Interviewer: The target is an SMP domain-containing protein from asterids.

Target sequence: MSQEQPRREEAEQEHKSIKDVQESSLARKKAVAESIGGQVHGKDRKQVSSESVSGRANITIGEALEATVVTAGSRPVDYSDAAAIQAAEVRATGRTNIIPGGVAAAAQSAATRNARLTKEEEKTKLAEILAEASSKLPSDKPVTRKDAEGVIGAELRNDPNLCTRPGGVAASIAAAARLNQTNTTSSTKNDDNILKQKLN

Starting binder: MSEEEKLEKMLDVVEEYEEEFSDEMVDIIRDVLELAEERGISLEQVVKTIRGWLENNPDYSEEQREFLLKLLEIAEQ

A model of the two together, with the target as the first chain:
Amino acid sequence: MSQEQPRREEAEQEHKSIKDVQESSLARKKAVAESIGGQVHGKDRKQVSSESVSGRANITIGEALEATVVTAGSRPVDYSDAAAIQAAEVRATGRTNIIPGGVAAAAQSAATRNARLTKEEEKTKLAEILAEASSKLPSDKPVTRKDAEGVIGAELRNDPNLCTRPGGVAASIAAAARLNQTNTTSSTKNDDNILKQKLN
Amino acid sequence: MSEEEKLEKMLDVVEEYEEEFSDEMVDIIRDVLELAEERGISLEQVVKTIRGWLENNPDYSEEQREFLLKLLEIAEQ
């Protein structure tokens, strides 16, 4: 039972390290926040991005929403935020409607309430809505490019100036989609030159 | 060409793409252009919105990229 199986315990520890969700999740959320900007401390991610990112679970919609706490958490919830959060939630759950009492419902209530307030300090902030979003979603999934398009569209359409908020919900979802796509394609590093030609 | 004429030509391009290419991005851009017209949002802001999407968001299909660049070409005439 004991000492004869240290390698099996290490293999299970490897699985448990992968399932050490809170630390891996924090790293993924930090990666999203750093990708958006406002990065003060540059981490050396050369080796990590080529191997560790490929070996990790992709960033989920809930994790991207939580990353927004870092990049925009002190900002009051407005209607474009609520629309973006709704688009994200329905994509995470696969439902056609928001979850009663869920993240999108709270965001919509906050946006409506905030629209009636004049003092910024009284307004509900994004951090209050998006903290622990992964736990609040009844189901979740990795962010895809199509998810990012939908969330960007929702935020754009519902902004008075037809733009996304810097560091906001759409920005975090788009960053997560970009990081997830890089994770998928990292095994073909040398095709980068061909992609650049097509983009130009 | 006036900004209104440019927006109208951009909407014409949207209609051409909708007939041949069913894509959520085309739908979103249609809404953006129509709302910009309705709300009096400047063409400069619309261009900034489109360029921001191209520069800061996930890679696009070749058709999506061509669509957006064609709109920008009209706006910059």

All structures and changes in binding discussed here are computed, and none is confirmed by measurement.

What does tyrosine in place of the binder's Thr49 do?

Designer: The modelled interface deteriorates sharply. Thr49, in helix 3, rests against the target's Leu156 and hydrogen-bonds to its Leu162 backbone. The mutant has no reliable bound arrangement, perhaps because the ring is too large.

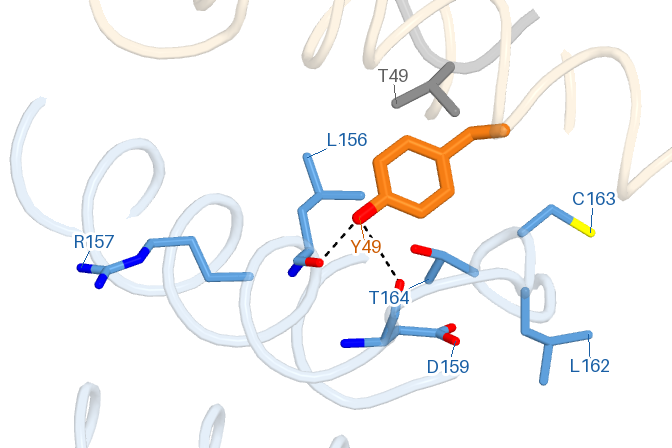
Tyrosine in place of Thr49 near target Leu156 and Leu162, with the old side chain gray, the new one orange and target residues blue. Only one of the repeated predictions is pictured each time, with dashes for its possible hydrogen bonds; the text goes by what most predictions agree on, which may be fewer bonds.

Interviewer: And proline in place of the binder's Arg39?

Designer: That is computed to be strongly unfavorable. Arg39 hydrogen-bonds to the backbone of target Asp159, while the mutant cannot be placed with confidence. Proline cannot donate that bond and may also distort helix 2.

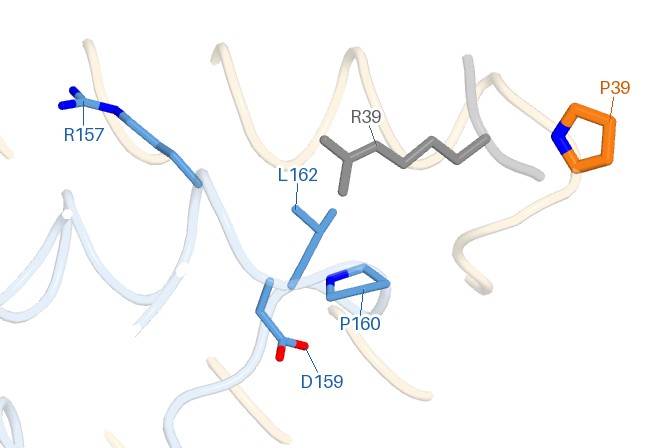
Proline in place of Arg39, with target Arg157 and Asp159.

Interviewer: What about asparagine in place of Gln64, in the binder's helix 4?

Designer: The computed effect is neutral, so glutamine stays. The shorter amide only grazes target Arg145 and Glu149, where glutamine makes hydrogen bonds, suggesting those bonds are dispensable.

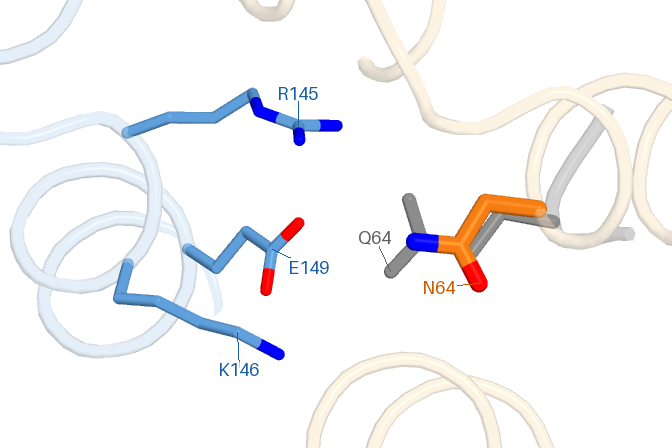
Asparagine in place of Gln64, with target Arg145 and Glu149.

Interviewer: Glutamate in place of Asp31, in the binder's helix 2?

Designer: It is computed to be unfavorable. Both acids form a salt bridge with target Arg157, but the binder shifts and its Val32 loses contact with target Leu162. The extra length may displace the helix.

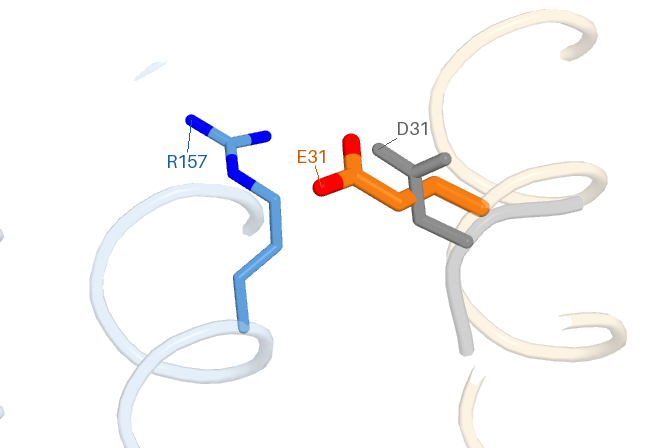
Glutamate in place of Asp31, with target Arg157.

Interviewer: And tryptophan in place of that same Asp31?

Designer: The modelled interface deteriorates greatly, and no dependable pose emerges. Tryptophan has no charge to pair with target Arg157, and its bulk is probably hard to accommodate.

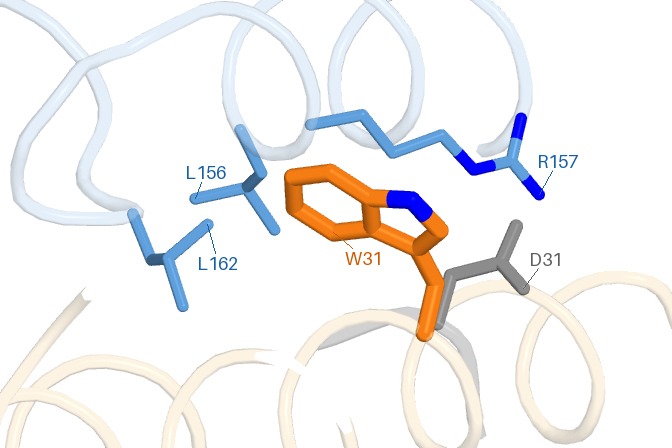
Tryptophan in place of Asp31, with target Leu156, Arg157 and Leu162.

Interviewer: How does valine in place of the binder's Gln64 fare?

Designer: This mutant is computed to be unfavorable. Valine makes no lasting contact with the target. Since asparagine is tolerated, polarity near target Arg145 and Glu149 may matter more than particular hydrogen bonds.

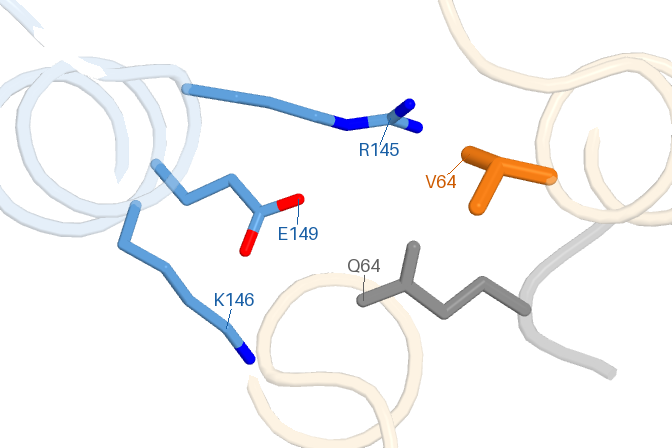
Valine in place of Gln64, with target Arg145 and Glu149.

Interviewer: Valine in place of Ile41, in a binder loop?

Designer: The modelled interface improves, making this the best design so far. Isoleucine touches target Asn161 and Leu162, valine only Leu162. Elsewhere, binder Asp59 gains a backbone hydrogen bond with target Arg145, so the smaller side chain may let the binder settle better.

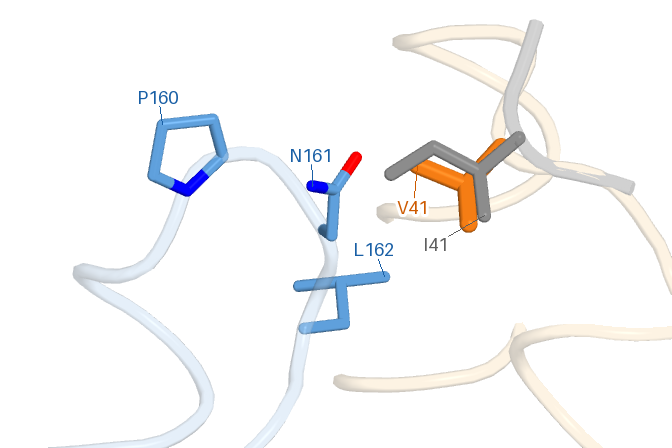
Valine in place of Ile41, with target Asn161 and Leu162.

Interviewer: What if that binder takes both lysine in place of Glu20 and isoleucine in place of Thr49?

Designer: The pair is computed to be favorable, and both carry forward. Position 20, in helix 1, has no stable target contact either way. Isoleucine trades threonine's hydrogen bond for nonpolar contact with target Leu162 and still meets its Leu156.

Binder Gln45 now hydrogen-bonds to the Leu162 backbone, and binder Asp59 and Tyr60 engage target Arg145 through a salt bridge and packing, respectively. Binder Ile28 and Val32 lose packing. Neither substitution can be credited alone.

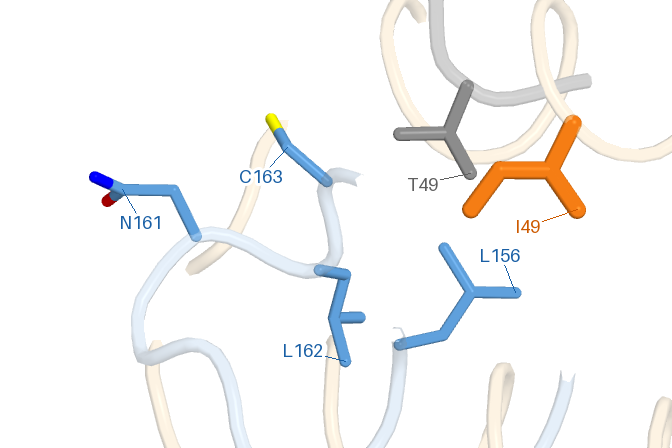
Isoleucine in place of Thr49, with target Leu156 and Leu162.

Interviewer: Serine in place of Val32, in the binder's helix 2?

Designer: The modelled interface deteriorates. Valine only brushes target Leu156 and Leu162, yet the mutant sits differently, with serine grazing target Lys141. A polar group may suit those leucines poorly.

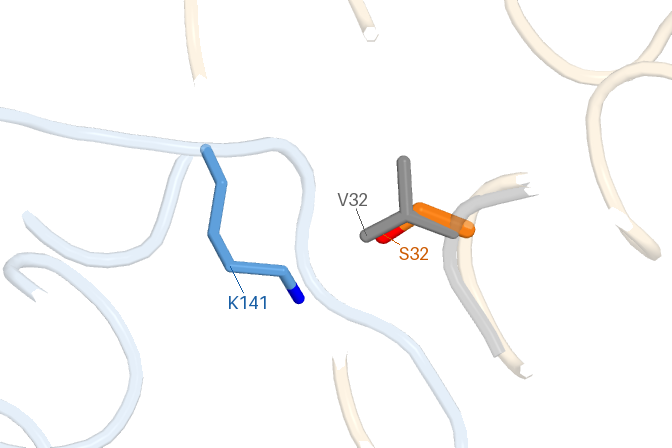
Serine in place of Val32, with target Lys141.

Interviewer: What follows from asparagine in place of the binder's Gln45?

Designer: It is computed to be favorable and joins the best design so far. This helix 3 residue gives up its bond to target Leu162 and lies against target Cys163. Binder Val32, Val46 and Ile49 gain packing with target Leu156, Leu162 and Ile152, respectively. That added nonpolar contact plausibly outweighs the loss of binder Asp31's salt bridge.

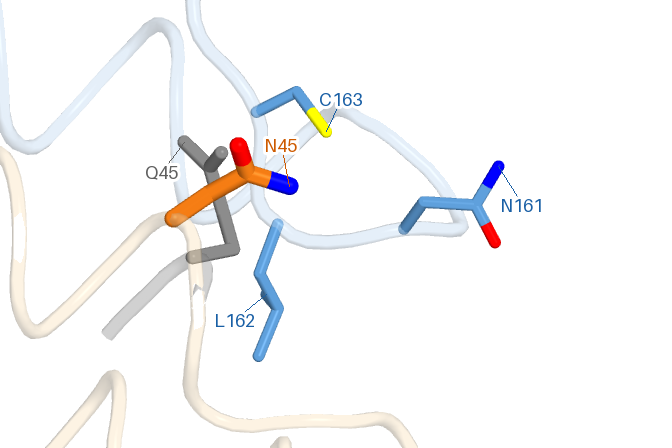
Asparagine in place of Gln45, with target Leu162 and Cys163.

Interviewer: Valine in place of Ile28, in the binder's helix 2?

Designer: The modelled interface is about as good as before, so isoleucine remains. The contact moves from target Glu149 to Gly153, and binder Asn45 gains a hydrogen bond to the backbone of target Asn161. Either branched side chain seems to fit.

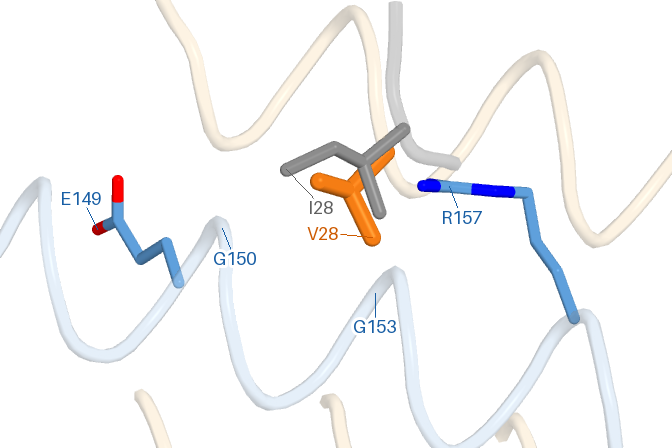
Valine in place of Ile28, with target Glu149 and Gly153.

Interviewer: And methionine in place of the binder's Phe21?

Designer: It is computed to be roughly neutral and is not kept. Neither side chain steadily reaches the target from this loop. Binder Arg39 gains a bond to the backbone of target Pro160, while binder Val46 loses its packing.

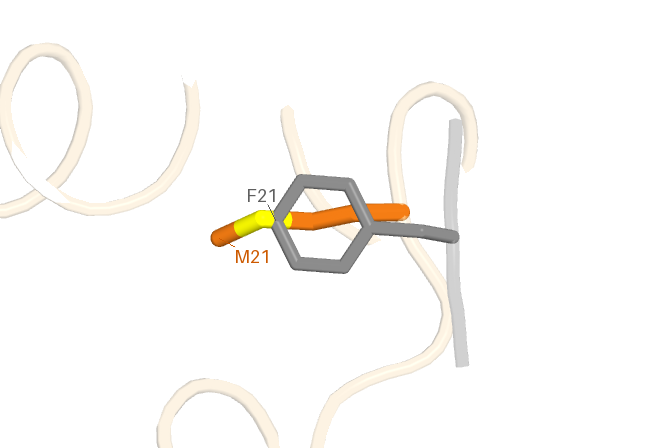
Methionine in place of Phe21, with no target residue near enough to draw.

Interviewer: Valine in place of Trp53, in the binder's helix 3?

Designer: Here the modelled interface deteriorates severely. Tryptophan lies across target Glu149 and Ile152, and the mutant finds no convincing placement. Valine is probably too small to span that surface.

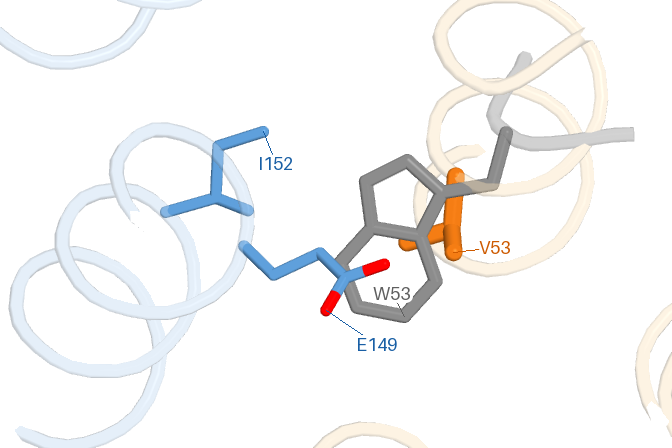
Valine in place of Trp53, with target Glu149 and Ile152.

Interviewer: What about tyrosine in place of Val46, on the same helix?

Designer: That is computed to be highly unfavorable. Valine nestles against target Leu162, whereas tyrosine meets target Leu156 instead. The ring may be too bulky, though this swap alone hardly explains so large an effect.

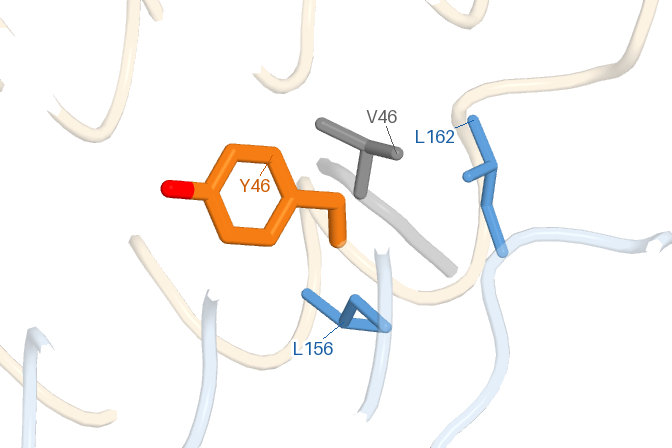
Tyrosine in place of Val46, with target Leu156 and Leu162.

Interviewer: Valine in place of the binder's Arg39?

Designer: The modelled interface deteriorates badly. Arginine's hydrogen bonds to the backbone of target Arg157 and Asp159 vanish, and the binder repositions, with valine against target Thr184. Taken with the proline mutant, this suggests a long hydrogen-bond donor anchors helix 2.

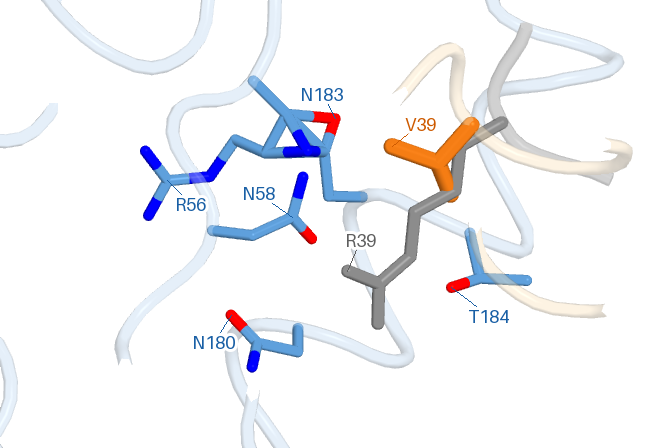
Valine in place of Arg39, with target Asn183 and Thr184.

Interviewer: Glutamate in place of Tyr60, in a binder loop?

Designer: This substitution is computed to be very unfavorable. Tyrosine lies against target Arg145 and Glu149 and hydrogen-bonds to the latter. Glutamate scarcely reaches Arg145 and may be repelled by Glu149. Binder Asp23, Ile28 and Asp31 gain contacts, but helix 3 loses packing.

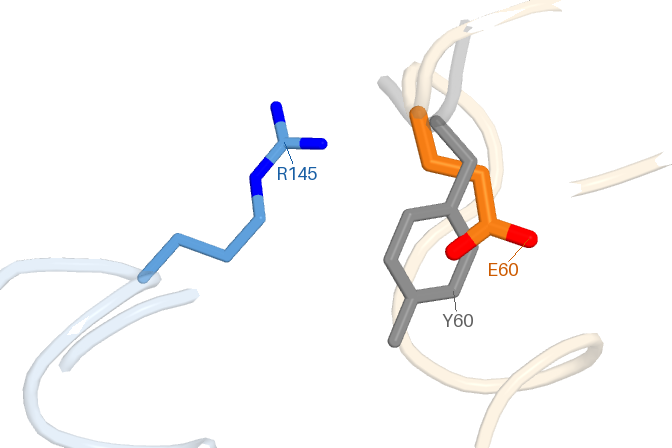
Glutamate in place of Tyr60, with target Arg145.

Interviewer: Suppose the binder has lysine in place of Asn45 and glutamine in place of Asn57?

Designer: With both, the modelled interface deteriorates steeply. Beforehand, Asn45 touches target Cys163, and the loop residue Asn57 touches target Arg145. The mutant's position is uncertain. Longer side chains may crowd these sites, but the two effects cannot be separated.

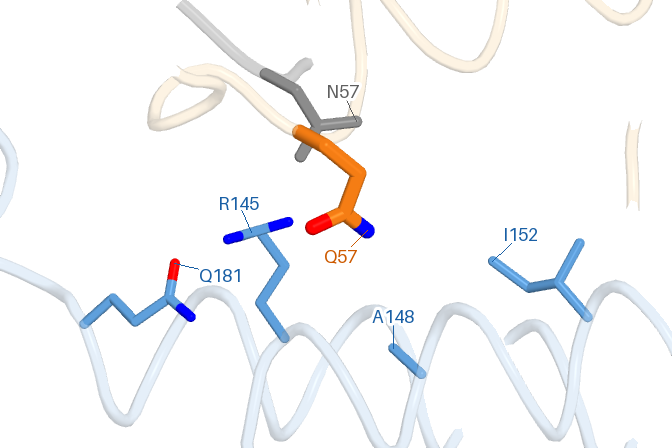
Glutamine in place of Asn57, with target Arg145 and Gln181.

Interviewer: Alanine in place of Leu35, in the binder's helix 2?

Designer: The modelled interface improves, and alanine is kept. It retains leucine's contact with target Arg157 but releases target Leu162. Binder Ile28 gains packing against target Gly150, and binder Asn57 hydrogen-bonds to target Arg145. Less bulk may let the helix seat better.

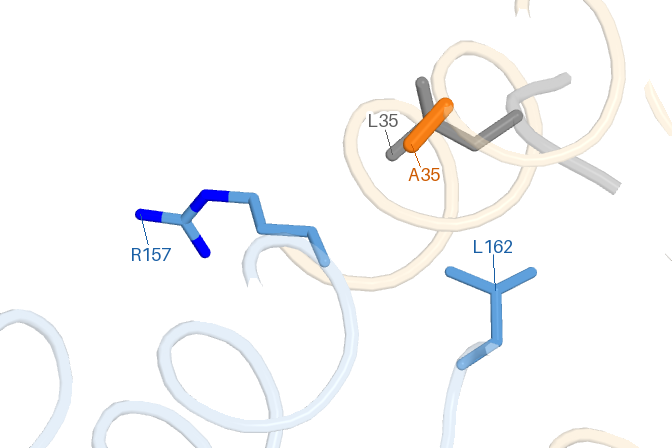
Alanine in place of Leu35, with target Arg157 and Leu162.

Interviewer: Which design comes out best overall?

Designer: The one carrying Lys20, Ala35, Val41, Asn45 and Ile49. Its interface is confidently modelled and predicted to be far better than the starting one.

Final binder: MSEEEKLEKMLDVVEEYEEKFSDEMVDIIRDVLEAAEERGVSLENVVKIIRGWLENNPDYSEEQREFLLKLLEIAEQ

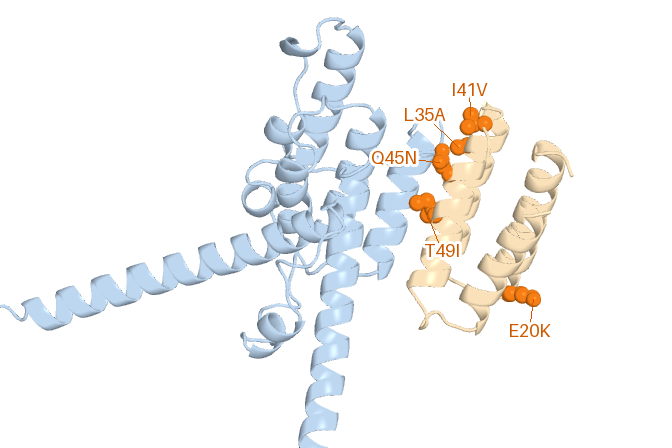
The final complex, with the target pale blue, the binder pale orange and side chains that differ from the start as orange spheres.

Interviewer: What does this target want from a binder?

Designer: The predictions favor modest nonpolar side chains at binder positions 32, 46 and 49, covering target Ile152, Leu156 and Leu162. Around them, they favor compact residues: binder Ala35, Val41 and Asn45, which end up against target Arg157, Asn161 and Cys163, respectively.

Larger side chains appear to carry the interface elsewhere. Binder Arg39 donates hydrogen bonds to the target backbone, while its Trp53 and Tyr60 lay aromatic rings over the target helix bearing Arg145, Glu149 and Ile152. Binder position 28 accepts isoleucine or valine, and position 64 either amide.

In the binder, the predictions argue against bulky rings at 31, 46 or 49, a longer acid at 31, serine at 32, glutamate at 60, valine at 64, and shrinking Arg39 or Trp53.